# Case Study: A Nanobody Against Prefoldin Subunit Beta

The target is prefoldin subunit beta from Candidatus Nanopusillus sp., in a sequence that may be only one domain of the protein.

Target sequence: MELPPEVSQKLEQFEALRQTLYAILMQKQKLKQQYDEIENAINELEKIEPNKKVYKMVGNVMIEKDKDSLINELKEKKEVLEIRLQSLEKQEQKLKEKLEKLQDELEKLLKTTK

Starting nanobody: QVQLVESGGGLVQPGGSLRLSCAASGSDFDFYTVGWYRQAPGEQRESVASMGRGGRTDYADSVKGRFTISRDNAKNTVALQMNSLKPEDTAVYYCHARQLPGGVLNHYWGQGTQVTVSS

Co-folded model of the target and the binder:
Amino acid sequence: MELPPEVSQKLEQFEALRQTLYAILMQKQKLKQQYDEIENAINELEKIEPNKKVYKMVGNVMIEKDKDSLINELKEKKEVLEIRLQSLEKQEQKLKEKLEKLQDELEKLLKTTK
Amino acid sequence: QVQLVESGGGLVQPGGSLRLSCAASGSDFDFYTVGWYRQAPGEQRESVASMGRGGRTDYADSVKGRFTISRDNAKNTVALQMNSLKPEDTAVYYCHARQLPGGVLNHYWGQGTQVTVSS
Repeated sequence: MELPPEVSQKLEQFEALRQTLYAILMQKQKLKQQYDEIENAINELEKIEPNKKVYKMVGNVMIEKDKDSLINELKEKKEVLEIRLQSLEKQEQKLKEKLEKLQDELEKLLKTTK
Repeated sequence: QVQLVESGGGLVQPGGSLRLSCAASGSDFDFYTVGWYRQAPGEQRESVASMGRGGRTDYADSVKGRFTISRDNAKNTVALQMNSLKPEDTAVYYCHARQLPGGVLNHYWGQGTQVTVSS
């Protein structure tokens, strides 16, 4: 059965927003994992004796790094991830609100909530 | 795509409190409008409370101010805090989830948990 054009357009919009929300949730999960890995690395580095040298793998090469310099580098990356996670959380909330409103409209048009 | 399991029902005196919990399975819990329905013997199943994916709540007039719905998307759980319970609240309570993927409104139900409010 063919749906009215207005309903069909709203359904397409709903599905597009759903797919966008899914992508945002997956990206948020990926960034959270990176954030947790960095936080763990910082915690382990802080347990190492002062002035002891550490090593960072860059490609196939181990590069000697100052411990405190590496900790500061990781803290800066953590701060960037925090900002990106906050941005994704705001996008997530906005999309969820749009999806709720559009779903309410579609449920009324389709009369499928009984 | 989602399975719902309720817990927390039981026998309670009028004026008492219960907390119902519902565990949901599935990685897409964030996409659902979730809620609670109830059905007393010989009556139609009725909506009690719902919470959208963005956090908006709706309550039946008969439970406003007494019941509070909450959800935890990290733990895939939905809860219903029921305070000031009345004999009229006696029913089987069902956890419910719905979403509209691809233009088809899908409803998912738990098996239900009995709540009895009696002297």

All structures and outcomes described here, including every statement about binding, were computed, not measured.

## Trial 1: R98N

The first swap replaced Arg98, in the binder's CDR3, with asparagine. R98N was computed to be unfavorable, and the starting design remained the incumbent. In that design, Arg98 packed against the target's Glu107 and formed a salt bridge with it. The variant could not be placed reliably on the target, so no new contacts can be described. Asparagine is polar but carries no charge, so the likely cost was the loss of the attraction to the acidic Glu107.

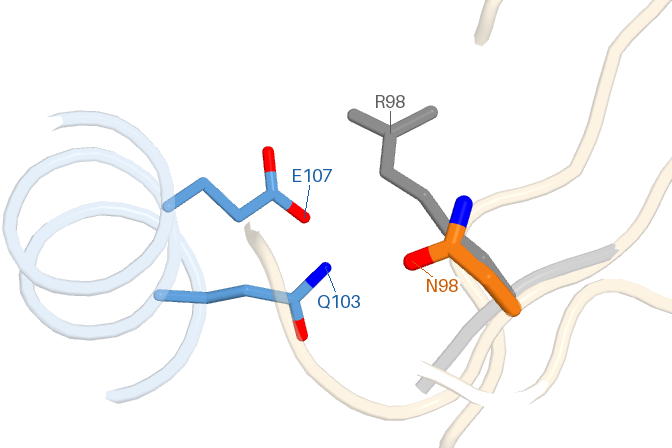
Close-up of R98N, laid onto the earlier design's pose, with the old side chain in gray, the new one in orange, and target residues Gln103 and Glu107 in blue. Throughout, dashed lines are the polar contacts of just the one model drawn; the text follows the consensus of the predictions, so the two can differ.

## Trial 2: T33G

Next, Thr33 in CDR1 of the binder was changed to glycine. The T33G swap was computed to be unfavorable, so the incumbent was unchanged. Thr33 had formed a hydrogen bond with the target's Gln103. The model gave no dependable placement for the variant, leaving its actual contacts unknown. Glycine has no side chain with which to replace threonine's polar group, and losing that group probably contributed to the result.

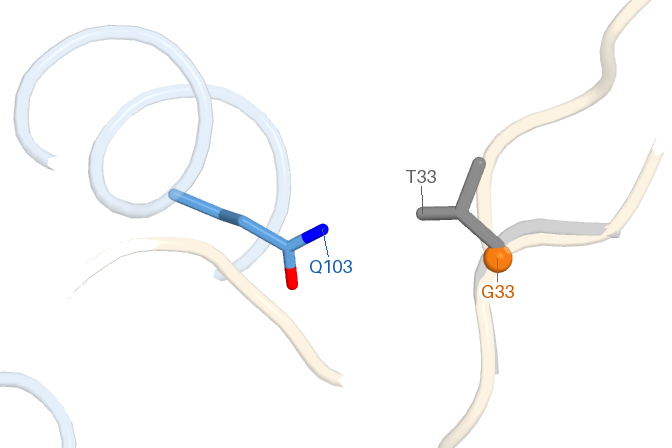
Close-up of T33G, laid onto the earlier design's pose, with target residue Gln103.

## Trial 3: R98S

This trial returned to Arg98 in CDR3 and put serine there. R98S, too, was computed to be unfavorable against the incumbent, which kept its arginine. The contacts at stake were again the packing on the target's Glu107 and the salt bridge to it. As with asparagine, the modelled pose was too uncertain to show what serine touched. Serine is small and uncharged, so it cannot supply the positive charge that Glu107 appears to favor.

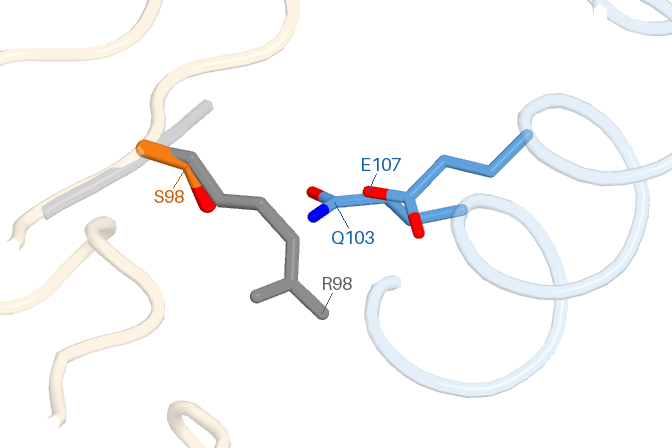
Close-up of R98S, laid onto the earlier design's pose, with target residues Gln103 and Glu107.

## Trial 4: L105F

Here Leu105, near the end of the binder's CDR3, became phenylalanine. The L105F swap was computed to be unfavorable, and the incumbent stood. Leu105 had packed against Glu107 and Thr112 of the target. No trustworthy arrangement emerged for Phe105, so its contacts cannot be compared directly. Both side chains are hydrophobic, which makes a loss of greasy character an unlikely cause. The larger aromatic ring may simply have fitted less well, though the contacts do not establish this.

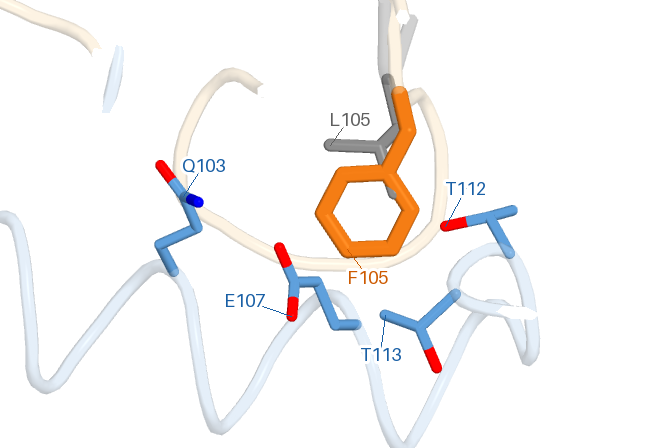
Close-up of L105F, laid onto the earlier design's pose, with target residues Gln103, Glu107, Thr112 and Thr113.

## Trial 5: P101L

Pro101, in the middle of the binder's CDR3, was exchanged for leucine. P101L was computed to be strongly favorable, and the design carrying it became the incumbent. Proline had made only marginal contact with the target's Glu15 and Arg18, whereas Leu101 packed against Arg18. Arginine is charged at its tip but has a long hydrocarbon stem, and leucine's larger, flexible hydrophobic side chain plausibly covers that stem better. This one added contact seems modest beside so large a predicted gain, so it may not be the whole explanation.

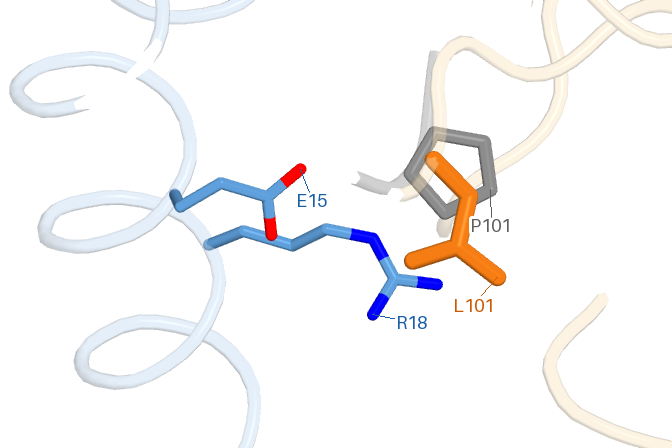
Close-up of P101L, with target residues Glu15 and Arg18.

## Trial 6: G54P

With Leu101 in place, Gly54 in the binder's CDR2 was changed to proline. The G54P swap was computed to be strongly unfavorable, and the incumbent went forward without it. Gly54 had used its backbone to form a hydrogen bond with the target's Gln93. The variant's position on the target could not be modelled with confidence, so the fate of that bond is not known. Proline's rigid ring restricts the backbone far more than glycine does, which probably suits a backbone-bonding position poorly.

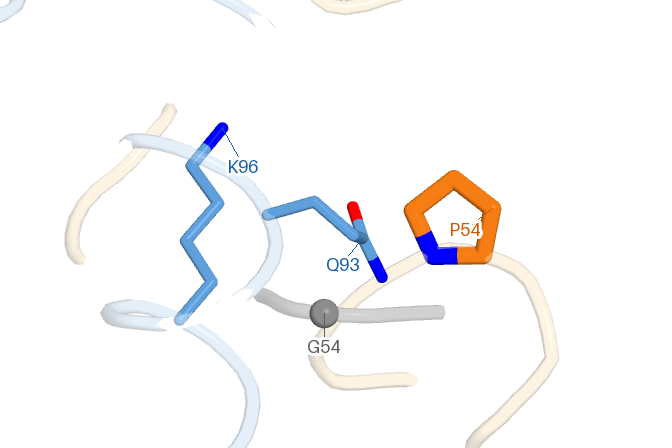
Close-up of G54P, laid onto the earlier design's pose, with target residues Gln93 and Lys96.

## Trial 7: R53I

The neighboring CDR2 residue, Arg53, was replaced by isoleucine. R53I was computed to be favorable and joined P101L in the incumbent.

Arg53 had been richly connected. It packed on the target's Lys96 and Leu99, and its side chain hydrogen-bonded to the backbone of Leu99 and to Gln103. It also formed a salt bridge with Glu100, along with a backbone hydrogen bond to that residue. Ile53 kept only the packing on Lys96 and Leu99. Elsewhere, the binder's Asp30 now packed on Lys96, and Arg56 gained a backbone hydrogen bond to Glu100. A compact hydrophobic side chain may suit the surface formed by Leu99 and the hydrocarbon part of Lys96 better than a long, charged one. A longer list of contacts did not mean a better predicted result.

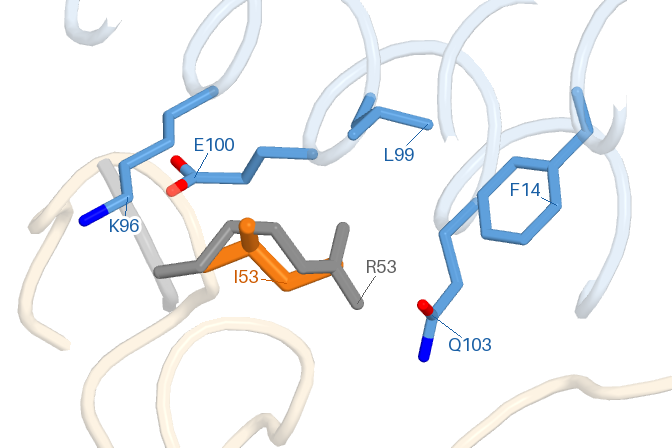
Close-up of R53I, with target residues Phe14, Lys96, Leu99, Glu100 and Gln103.

## Trial 8: D30F

In CDR1 of the binder, Asp30 was swapped for phenylalanine. D30F was computed to be unfavorable, so the incumbent kept its aspartate. Asp30 had packed on the target's Leu25 and Lys96 and formed a salt bridge with Lys96, despite lying close to the like-charged Glu92. Phe30 packed on Leu21 and Leu25 instead. Three contacts elsewhere also disappeared: Phe31 with Leu25, Gln99 with Arg18, and Leu101 with Arg18. The added hydrophobic contact probably did not make up for the lost charge pairing and these wider losses.

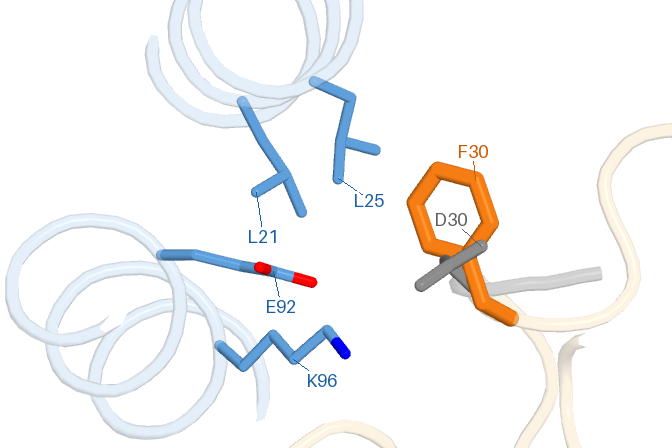
Close-up of D30F, with target residues Leu21, Leu25, Glu92 and Lys96.

## Trial 9: G54A

Gly54 in CDR2 was tested again, this time as alanine. G54A was computed to be neutral, and the incumbent retained glycine. The backbone hydrogen bonds to the target's Gln93 and Glu100 were present both before and after the swap. Alanine's small side chain added packing against Lys96, Glu97 and Glu100, but this brought no clear predicted benefit. Unlike proline, alanine adds little bulk and no ring, which may be why it was tolerated.

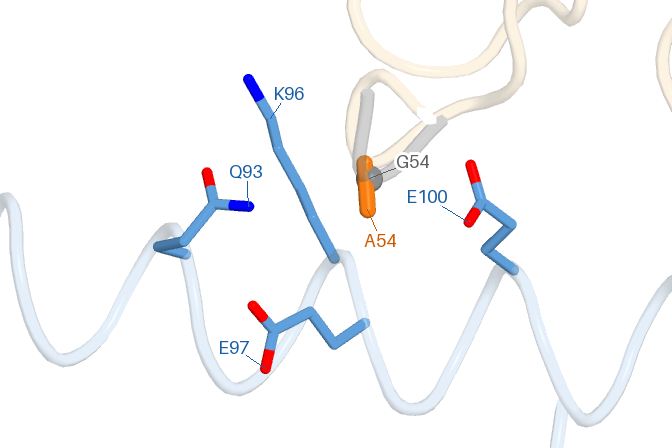
Close-up of G54A, with target residues Gln93, Lys96, Glu97 and Glu100.

## Trial 10: R98K

Arg98 in CDR3 was changed to lysine. The R98K swap was computed to be neutral, leaving the incumbent as it was. Arg98 had both packed on the target's Glu107 and formed a salt bridge with it. Lys98 preserved the salt bridge but not the packing. Lysine, like arginine, is positively charged, and that shared property fits the contrast with the uncharged asparagine and serine tried earlier.

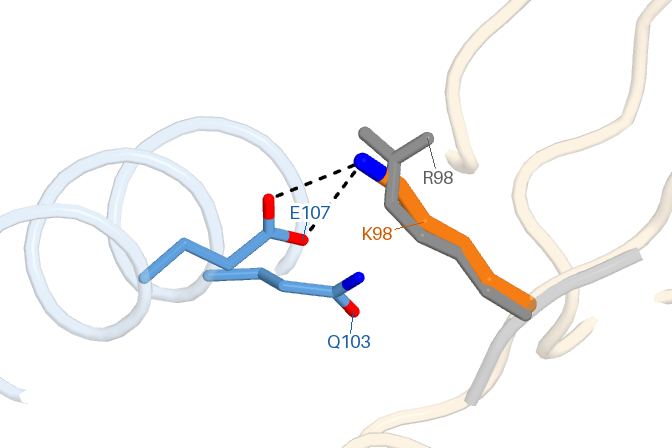
Close-up of R98K, with target residues Gln103 and Glu107.

## Trial 11: G55N

Gly55, also in the binder's CDR2, became asparagine. G55N was computed to be neutral and was not carried forward. Gly55 had lain at the edge of contact with the target's Glu100, while Asn55 formed a backbone hydrogen bond to it. At the same time, Leu101 in CDR3 lost its packing on Arg18. The gain and the loss may have offset each other. The new bond came from the backbone, so it is not evidence that asparagine's polar side chain helped.

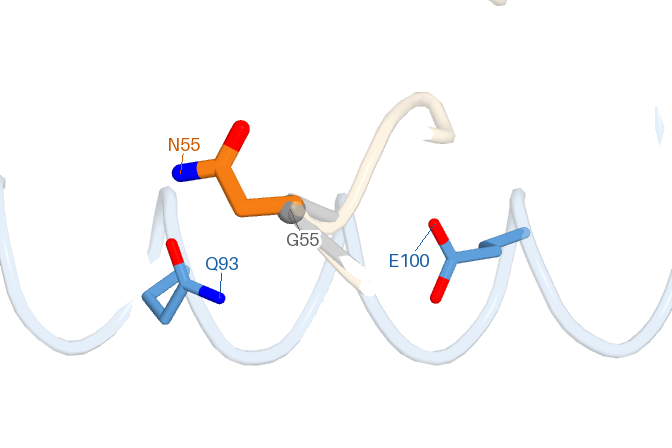
Close-up of G55N, with target residues Gln93 and Glu100.

## Trial 12: I53Y

Attention returned to CDR2, where Ile53 was replaced by tyrosine. The I53Y swap was computed to be unfavorable, and isoleucine stayed in the incumbent. Ile53 packed on the target's Lys96 and Leu99. Tyr53 kept both contacts and also packed on Glu100 and Gln103, while its side chain hydrogen-bonded to Gln103 and to the backbone of Leu99. Elsewhere, the hydrogen bond between the binder's Gln99 and the target's Arg18 was lost. Tyrosine's bulk may have imposed a cost that its extra contacts did not repay.

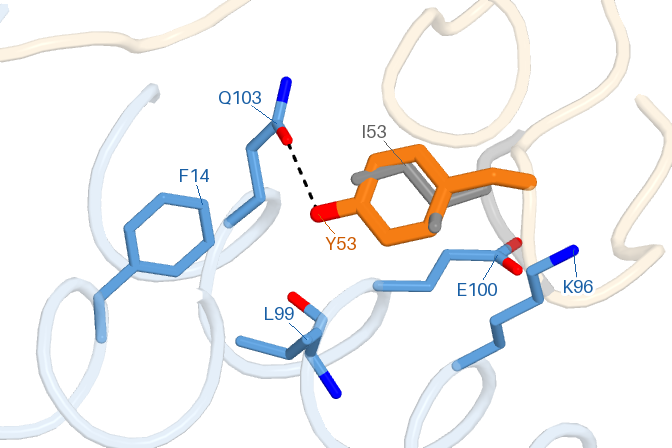
Close-up of I53Y, with target residues Phe14, Lys96, Leu99, Glu100 and Gln103.

## Trial 13: I53V

The same CDR2 position was then changed from isoleucine to valine. I53V was computed to be neutral, so the incumbent did not change. Val53 still packed on the target's Lys96 but no longer on Leu99, and it gained a backbone hydrogen bond to Glu100. Valine is slightly smaller than isoleucine but just as hydrophobic, consistent with a site that accepts compact, greasy side chains.

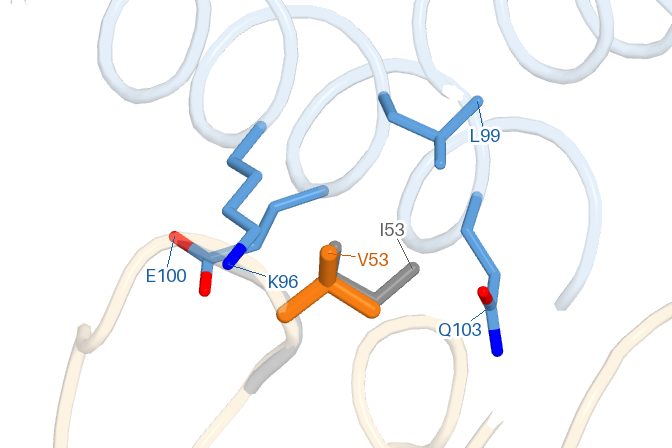
Close-up of I53V, with target residues Lys96, Leu99, Glu100 and Gln103.

## Trial 14: D28L

At the binder's CDR1, Asp28 was exchanged for leucine. D28L was computed to be neutral, and the incumbent kept aspartate. Asp28 had only grazed the target's Tyr22, whereas Leu28 packed against it. Contact between leucine and an aromatic ring is chemically reasonable, yet it brought no clear predicted gain. The listed contacts do not show why.

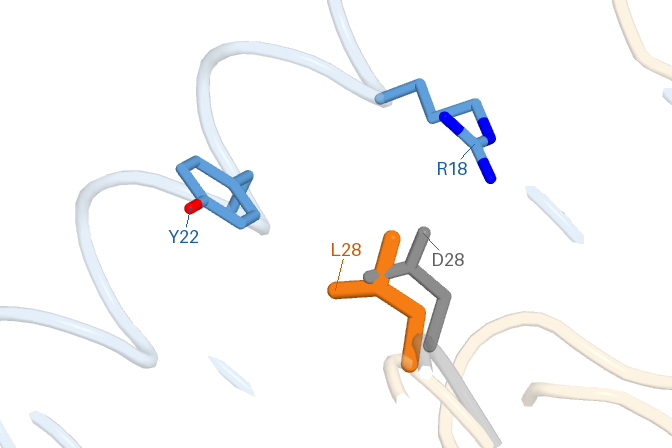
Close-up of D28L, with target residues Arg18 and Tyr22.

## Trial 15: L100I

Leu100 in the binder's CDR3 was changed to isoleucine. The L100I swap was computed to be neutral, and leucine remained in the incumbent. Both side chains packed on the target's Phe14, Gln103 and Leu106. The neighboring Leu101 lost its packing on Arg18, without a clear predicted penalty. Leucine and isoleucine are similar in size and hydrophobicity, which probably explains why the local contacts survived.

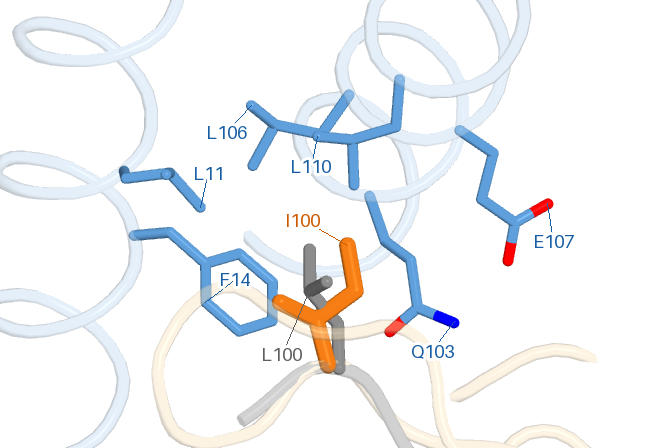
Close-up of L100I, with target residues Leu11, Phe14, Gln103, Leu106, Glu107 and Leu110.

## Trial 16: Q99E

Gln99, in CDR3 of the binder, became glutamate. Q99E was computed to be neutral, so the incumbent again stood. Gln99 had formed a hydrogen bond with the target's Arg18, and Glu99 formed a salt bridge with the same residue. Glutamate's negative charge complements arginine, but glutamine's neutral polar group appears to serve about as well here.

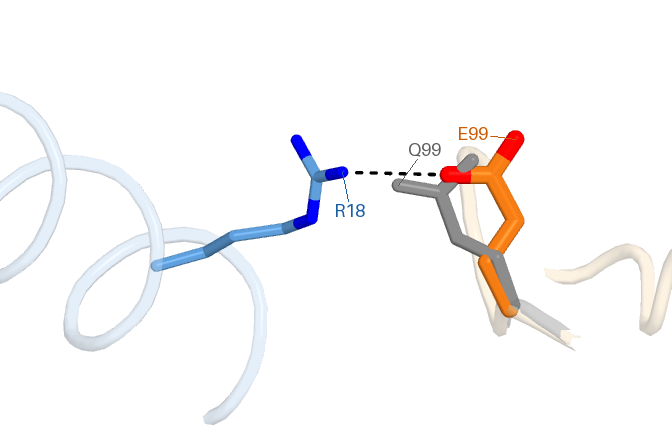
Close-up of Q99E, with target residue Arg18.

## The Final Design

The overall best design is the starting nanobody with P101L + R53I. It was computed to be strongly favorable relative to the start, and its modelled interface carries moderate confidence.

Final nanobody: QVQLVESGGGLVQPGGSLRLSCAASGSDFDFYTVGWYRQAPGEQRESVASMGIGGRTDYADSVKGRFTISRDNAKNTVALQMNSLKPEDTAVYYCHARQLLGGVLNHYWGQGTQVTVSS

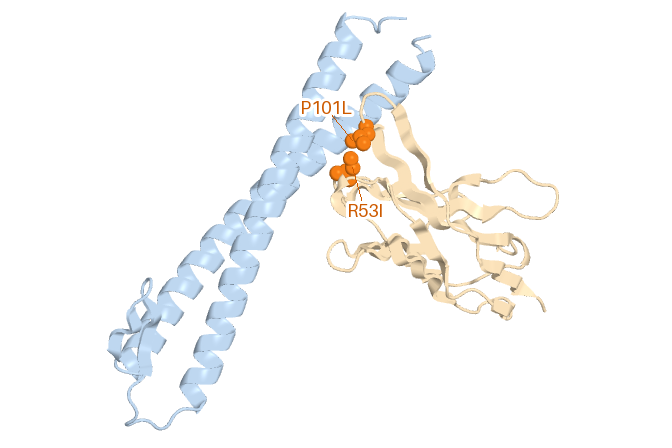
The whole final complex, with the target in pale blue, the binder in pale orange, and the side chains that differ from the start as orange spheres.

## What This Target Wants From a Binder

The predictions favor a binder that matches the mixed character of the target's helices, pairing charges where they are exposed and placing compact hydrophobic groups between them.

In CDR3, position 98 should be positively charged to meet Glu107: arginine and lysine were predicted to perform alike, while asparagine and serine were worse. Position 101 favors leucine over proline, probably in part through packing on Arg18, although that contact disappeared in two neutral variants. Position 100 accepts leucine or isoleucine against Phe14, Gln103 and Leu106. Position 99 can meet Arg18 with either glutamine or glutamate. At position 105, leucine was favored over the bulkier phenylalanine.

In CDR2, position 53 favors compact hydrophobic side chains. Isoleucine and valine were predicted to be about equal, and isoleucine was better than either arginine or tyrosine, despite the additional polar contacts those two made. Position 54 needs a small residue that leaves the backbone free to bond with Gln93 and Glu100; glycine and alanine fit, but proline should be avoided. Arg56, which was never varied, paired with Asp104 in the final model.

In CDR1, aspartate at position 30 was favored over phenylalanine, probably because it pairs with Lys96. Threonine was favored over glycine at position 33, but its hydrogen bond to Gln103 was absent from the final model, so the reason is less certain. Phe31, also never varied, packed on Arg18, Leu21, Tyr22 and Leu25.

The broader lesson is to judge a swap by how well its size and charge suit the site, not by how many contacts it adds.